Student: The target is the phasin protein from Desulfatibacillum: MGNANQLNPQVNNALGVARDFTMCAKVVMVEGQGKAYQSAAQSVAIAVQDATDYLRNISTAAATAQGVAMAKILENVAEAGDYEPVFDKAKSMVEAAATLLTTVGNNGKTALSGFEPGNS

The starting minibinder is: SNYPYEMAVLAELAERKDKLVKEGGSAEELQPILDEVKEQLEGSTDPRVKRVANNLIQAVENAIAAAQ

Here is the predicted structure of the unmutated complex.
């Protein structure tokens, strides 16, 4: 079982992508780009927020499930092997959520890049 | 509400797409992923799921186009 206290690099990367995209979308909206661009930027930012909210929710649920599994192991260490799948599944679900957020954020950057001056 | 389950399915589809792209997967191999995301979009009544699914559809379509 991995170190439960250390942030997964995949999760850290996903949060960074979401932060960079959110800041970029806000700057463009302030610069007074066309209404179509502003509407697209807002729509993408909301999708990024939705994926970020899911990552946060699943991370909390995963931590809770791992905590319950750990408590059960401490009550009867002979059962530790029975709870290994809980730790593995909790980790994989958080990683999948991070991948979803990275995908949504990167797609958002790509979608908005088509509105930049000098590009078509 | 099936929100957590629906988002988990989208997350797994995003992982499958990402793995295939990194492994040089073909448009034919990516197409089932697109079909599954569209099914999730059509089957959902949750606007959060629909917004994320629409974005993921675009990402998979871009991956398919790049693979052709």
């Amino acid at each position: 079982m991995g170190n439960a206290n250390q942030l997964n690099p995949q999760v850290n990367n996903a949060l960074g992508v979401a932060r960079d995209f959110t800041m970029c979308a806000k700057v463009v909206m302030v610069e007074g780009q066309g209404k179509a661009y502003q509407s697209a930027a807002q729509s993408v930012a909301i999708a990024v927020q939705d994926a970020t909210d899911y990552l946060r929710n699943i991370s909390t649920a995963a931590a809770t499930a791992q905590g319950v599994a750990m408590a059960k192991i401490l009550e009867n260490v002979a059962e530790a092997g029975d709870y290994e799948p809980v730790f593995d599944k909790a980790k994989s679900m958080v990683e999948a959520a991070a991948t979803l957020l990275t995908t949504v954020g990167n797609n958002g950057k790509t979608a908005l890049s088509g509105f930049e001056p000098g590009n078509s | 509400s099936n929100y957590p389950y629906e988002m988990a399915v989208l997350a797994e589809l995003a992982e499958r797409k990402d793995k295939l792209v990194k492994e040089g997967g073909s448009a034919e191999e990516l197409q089932p992923i697109l079909d599954e995301v569209k099914e999730q979009l059509e089957g959902s009544t949750d606007p959060r799921v629909k917004r994320v699914a629409n974005n993921l559809i675009q990402a998979v379509e871009n991956a398919i186009a790049a693979a052709q």

Tutor: All structures and effects on binding here are computed predictions, untested by experiment.

Student: The binder's Met7 rests against the target's Tyr54. How would M7Q fare?

Tutor: Likely far worse than the start, with no reliable pose. A polar amide probably replaces methionine poorly against that aromatic ring.

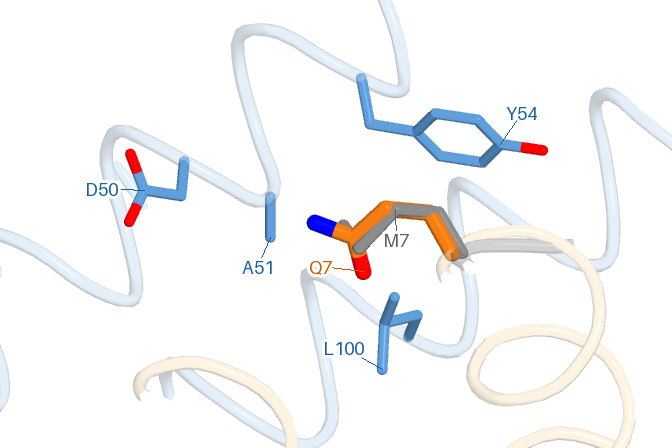
M7Q, with the old side chain gray, the new one orange, and target Asp50, Ala51, Tyr54 and Leu100 blue. Each close-up shows one of several predicted models, with close polar atoms joined by dashes; the text goes by what most predictions agree on, which may be fewer bonds.

Student: Binder Glu15 touches target Ala96 and Thr99, near the like-charged Glu95. Does E15L undermine binding?

Tutor: Yes, severely, the predictions suggest, and no convincing pose emerges. Losing the carboxylate's polar interactions may outweigh any relief from repulsion.

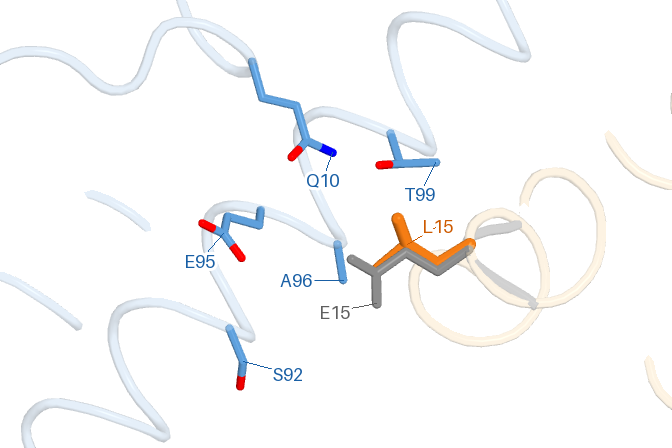
E15L overlaid on the earlier pose, near target Glu95, Ala96 and Thr99.

Student: Binder Ala8 makes a backbone hydrogen bond to target Tyr54. Does A8Q bind less or more avidly?

Tutor: More avidly, by prediction, so it becomes the working design. Gln8 hydrogen-bonds to Tyr54 and reaches target Met93, while binder Tyr3 and Pro4 also engage Tyr54. The longer side chain may help seat the first helix.

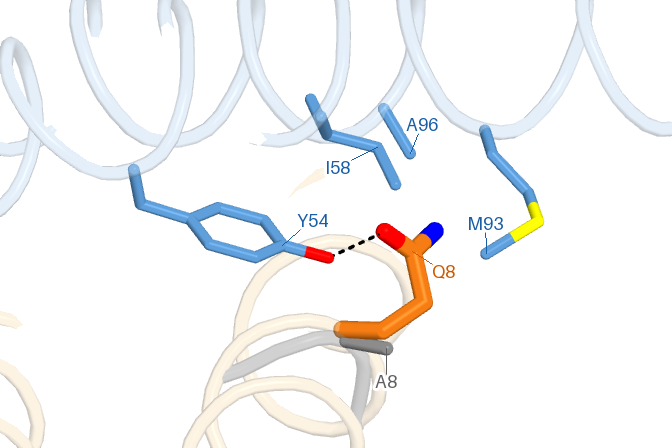
A8Q beside target Tyr54 and Met93.

Student: Binder Val9 has no lasting target contact, and Asp18 touches target Thr99. How would V9T with D18E fare?

Tutor: Likely better, and both carry forward. Thr9 stays off the interface, while Glu18 keeps Thr99 and hydrogen-bonds to target Thr103. Extra reach may help, but neither substitution is tested alone.

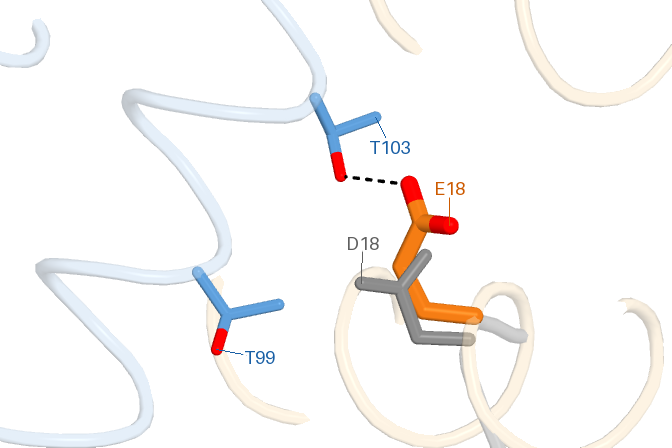
D18E beside target Thr99 and Thr103.

Student: Binder Arg48 lies against target Asp50. Does R48Q undermine the working design?

Tutor: Yes, predicted binding weakens. Gln48 still touches Asp50 and hydrogen-bonds to it, but binder Glu15 again approaches target Glu95. A positive charge probably suits the acidic Asp50 better.

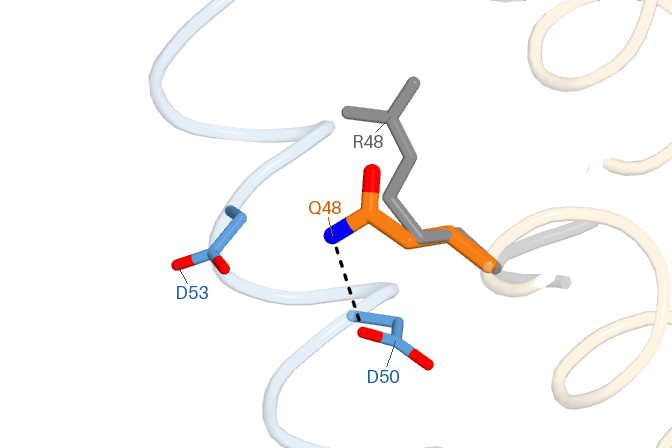
R48Q beside target Asp50 and Asp53.

Student: Binder Pro4 and Met7 both contact target Tyr54. Is binding less or more avid with P4I and M7K?

Tutor: Far less avid, in the prediction. The binder shifts: Ile4 has no steady partner, and Lys7 meets target Val77 and hydrogen-bonds to the backbone of Leu74. Charge may be unwelcome beside Tyr54, though P4I could contribute.

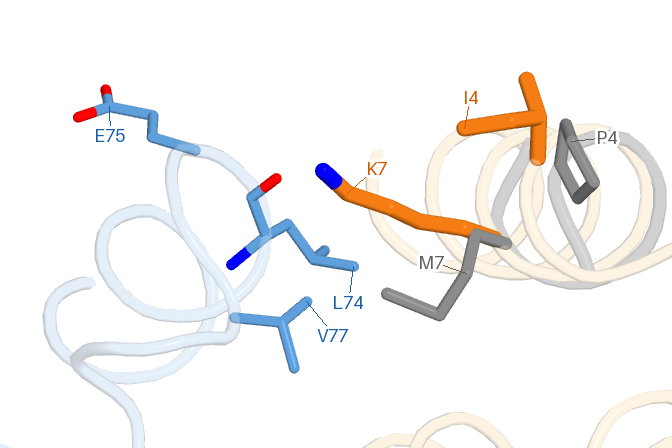
P4I and M7K near target Leu74 and Val77, with the old binder overlaid on the new pose.

Student: Binder Arg51 touches target Ile46 and salt-bridges to Asp50, while binder Leu56 grazes target Leu100 and Thr103. How would R51Q with L56K do?

Tutor: Likely far worse, without a dependable pose. Removing the salt bridge or putting charge in leucine's place could each be responsible.

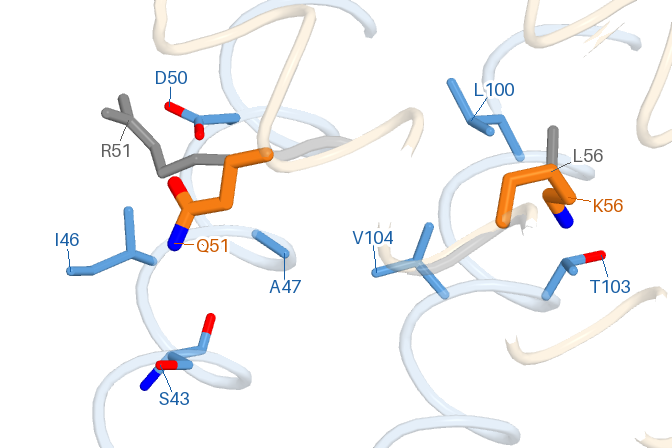
R51Q and L56K overlaid on the earlier pose, near target Ile46, Asp50, Leu100 and Thr103.

Student: Binder Pro4 bonds through its backbone to target Tyr54, and binder Asn55 contacts target Val104 and Asn107. Do P4M and N55S undermine that fit?

Tutor: No, they are predicted to build on it, and both join the working design. Met4 lies against target Tyr54, Asn57 and Ile58, and Ser55 keeps Val104 and the hydrogen bonds to Asn107. Binder Tyr3 gains a hydrogen bond to Asn57, while binder Asn62 loses its own to Asn107. Broader packing may explain the gain, though the credit cannot be divided.

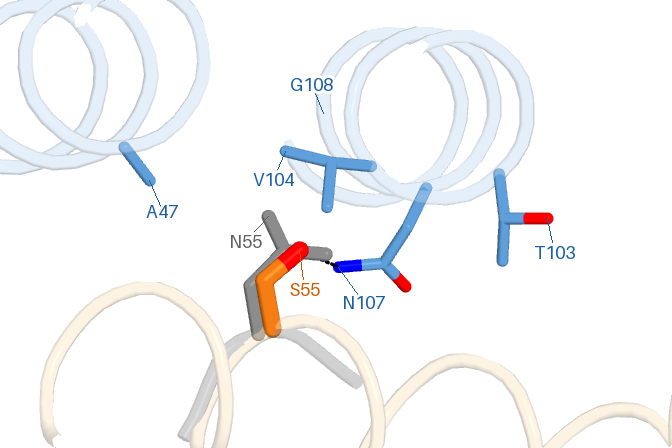
N55S beside target Val104 and Asn107.

Student: Binder Ala11 nestles against target Ala96 and Leu100, while binder Glu15 touches target Thr99 and hydrogen-bonds to Ala96's backbone. Do A11V and E15T loosen or tighten binding?

Tutor: They are expected to loosen it greatly, leaving no trustworthy pose. Valine may crowd a tight spot, threonine lacks the carboxylate, and both are relatively poor helix formers.

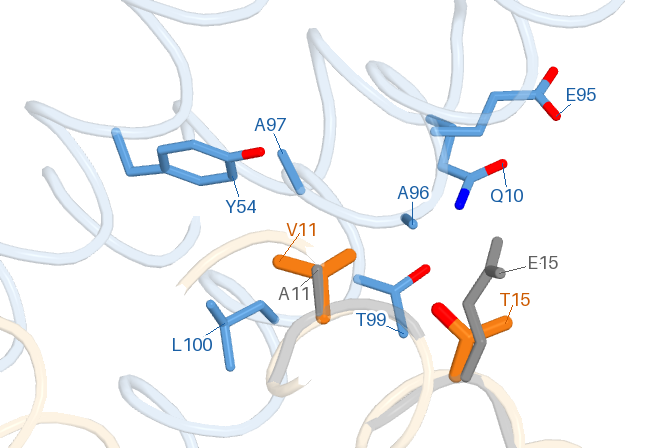
A11V and E15T overlaid on the earlier pose, near target Ala96, Thr99 and Leu100.

Student: Binder Met4 covers target Tyr54, Asn57 and Ile58, while the binder's Gly43 makes no regular contact. How would M4F with G43K fare?

Tutor: Likely on par, so neither is kept. Phe4 covers the same patch, Lys43 finds no partner, and binder Tyr3 loses its bond to Asn57. The patch seems to accept either large hydrophobic side chain.

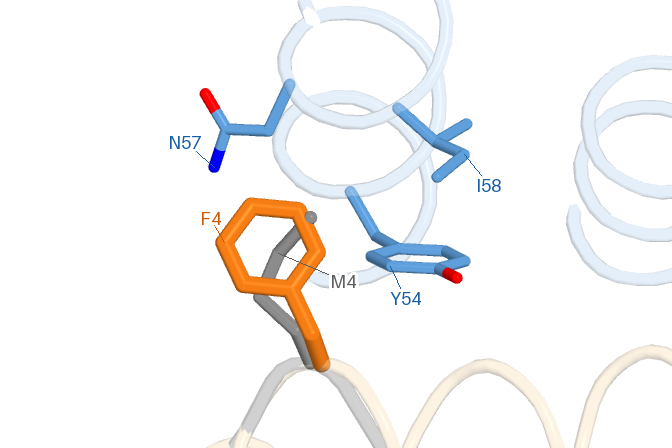
M4F beside target Tyr54, Asn57 and Ile58.

Student: Does shortening binder Glu15 with E15D, beside target Ala96 and Thr99, undermine the working design?

Tutor: No, it keeps pace in the predictions, though Glu15 stays. Asp15 still touches Ala96 but hydrogen-bonds to Thr99 instead. Binder Gln8 and Ala14 gain packing against target Tyr54 and Thr99 respectively, while binder Glu18 loses its bond to target Thr103. The acidic group may matter more than its reach.

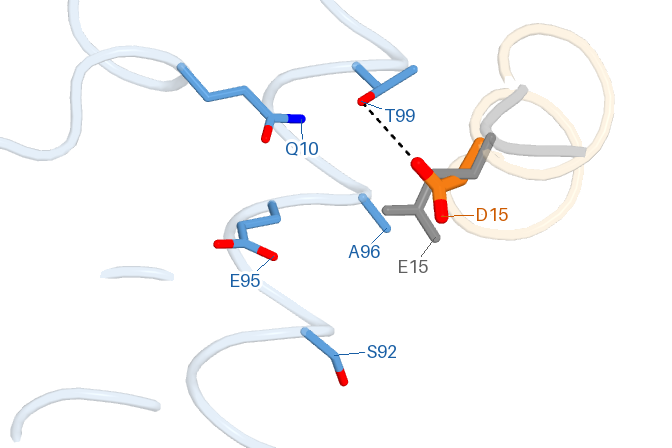
E15D beside target Glu95, Ala96 and Thr99.

Student: Binder Leu10 touches target Leu100, and binder Arg51 engages target Ile46 and Asp50. Does the L10F and R51A variant bind less or more avidly?

Tutor: Far less avidly, as modelled, with no clear placement. Losing Arg51's salt bridge is again a suspect, but phenylalanine's bulk could also interfere.

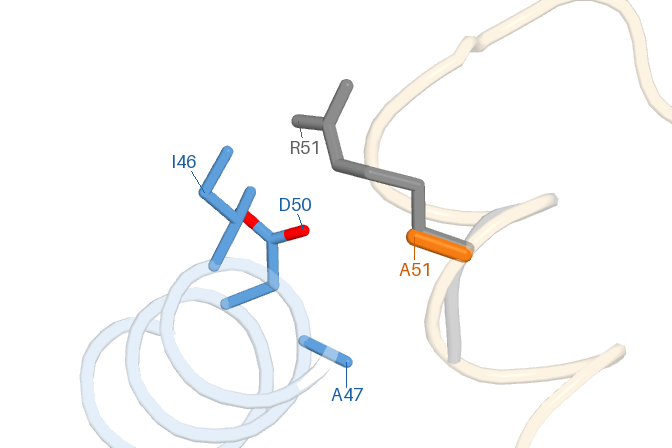
R51A overlaid on the earlier pose, near target Ile46, Ala47 and Asp50.

Student: How would L10M with E18D fare, given that binder Leu10 meets target Leu100, and binder Glu18 meets target Thr99 and Thr103?

Tutor: Likely about the same, and neither is adopted. Met10 keeps Leu100, and Asp18 keeps Thr99 but loses the hydrogen bond to Thr103, suggesting that bond is dispensable.

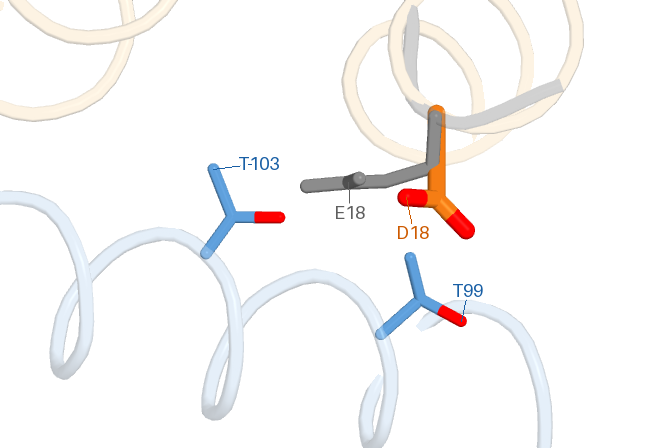
E18D beside target Thr99 and Thr103.

Student: Binder Ala11 sits on target Ala96 and Leu100, and binder Ser55 on target Val104 and Asn107. Do A11G and S55F undermine binding?

Tutor: Yes, it is predicted to weaken. Gly11 only brushes its partners, while Phe55 adds target Ser43, Val44 and Ala47 but bonds to Asn107 only through its backbone. Binder Ala14 gains target Thr99, and binder Asn62 regains Asn107. Losing alanine's methyl or serine's hydroxyl may outweigh those additions.

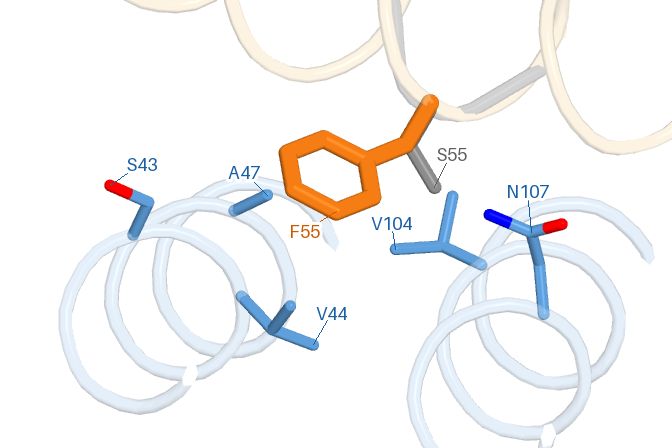
S55F beside target Ser43, Val44, Ala47, Val104 and Asn107.

Student: Binder Met4 covers the target's Tyr54 patch, and binder Val52 touches target Asp50 and Leu100. Is binding weaker or stronger with M4L and V52F?

Tutor: Much weaker, by prediction, with no settled pose. Since position 4 appears to tolerate phenylalanine, crowding at 52 seems the likelier cause, though it is not isolated.

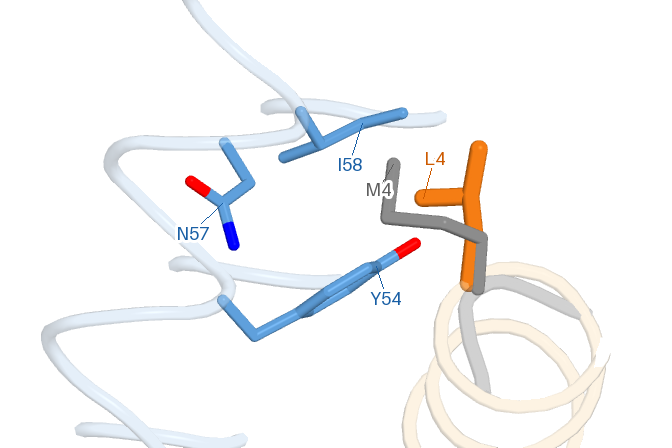
M4L overlaid on the earlier pose, near target Tyr54, Asn57 and Ile58.

Student: Binder Ala14 touches target Leu100. Were the binder to carry A14L, how would it fare?

Tutor: Likely far worse. Leu14 reaches target Thr99, Leu100 and Thr103, but binder Leu10 loses Leu100, and binder Tyr3 and Gln8 lose their hydrogen bonds. The added bulk probably levers the helix out of position.

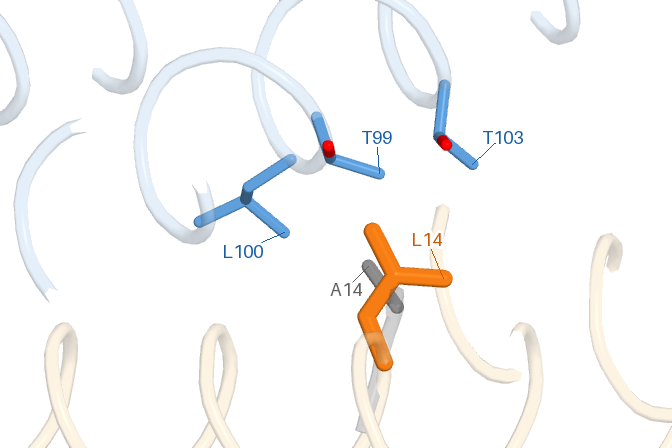
A14L beside target Thr99, Leu100 and Thr103.

Student: Binder Gln8 engages target Tyr54 and Met93, and binder Ser55 engages target Val104 and Asn107. Do Q8L and S55Y undermine the working design?

Tutor: Yes, expected binding falls. Leu8 keeps Met93, Tyr55 hydrogen-bonds to target Ser43 and touches Val44 and Ala47, and binder Asn62 regains Asn107. But the new residues bond to Tyr54 and Asn107 only through their backbones, so the lost side-chain bonds may matter.

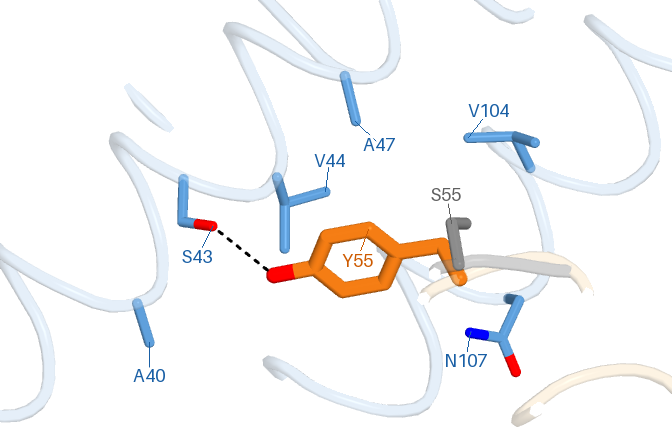
S55Y beside target Ser43, Val44, Ala47 and Asn107.

Student: Which design is best overall?

Tutor: The one carrying P4M, A8Q, V9T, D18E and N55S, predicted to bind far better than the start: SNYMYEMQTLAELAERKEKLVKEGGSAEELQPILDEVKEQLEGSTDPRVKRVANSLIQAVENAIAAAQ

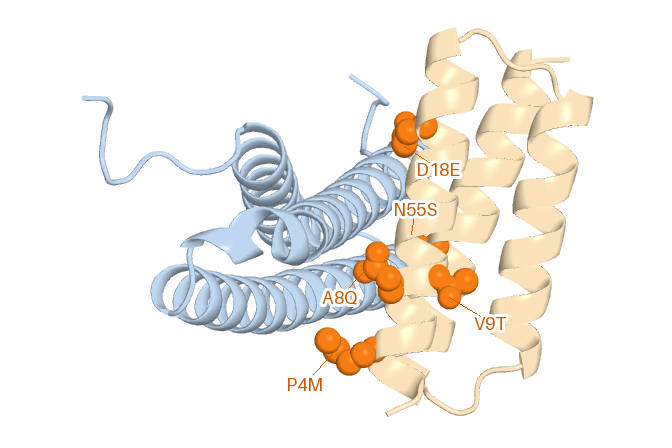
The final complex, with the target pale blue, the binder pale orange and the substituted side chains as orange spheres.

Student: What does this target want from a binder?

Tutor: On the binder's first helix, the predictions favor methionine or phenylalanine at 4, Met7 and Gln8, all gathered around target Tyr54. Against target Leu100 they favor leucine or methionine at 10 and small alanines at 11 and 14, followed by acidic residues at 15 and 18 beside target Thr99.

On the third helix, they favor Arg48, Arg51 and a compact Val52 by target Asp50, and a small polar residue at 55 for target Asn107. They disfavor polar side chains at 7, leucine at 14 or 15, and losing the charge at 48. Removing Arg51, resizing Ala11 or placing aromatics at 52 or 55 also looks risky, though that evidence comes only from paired substitutions.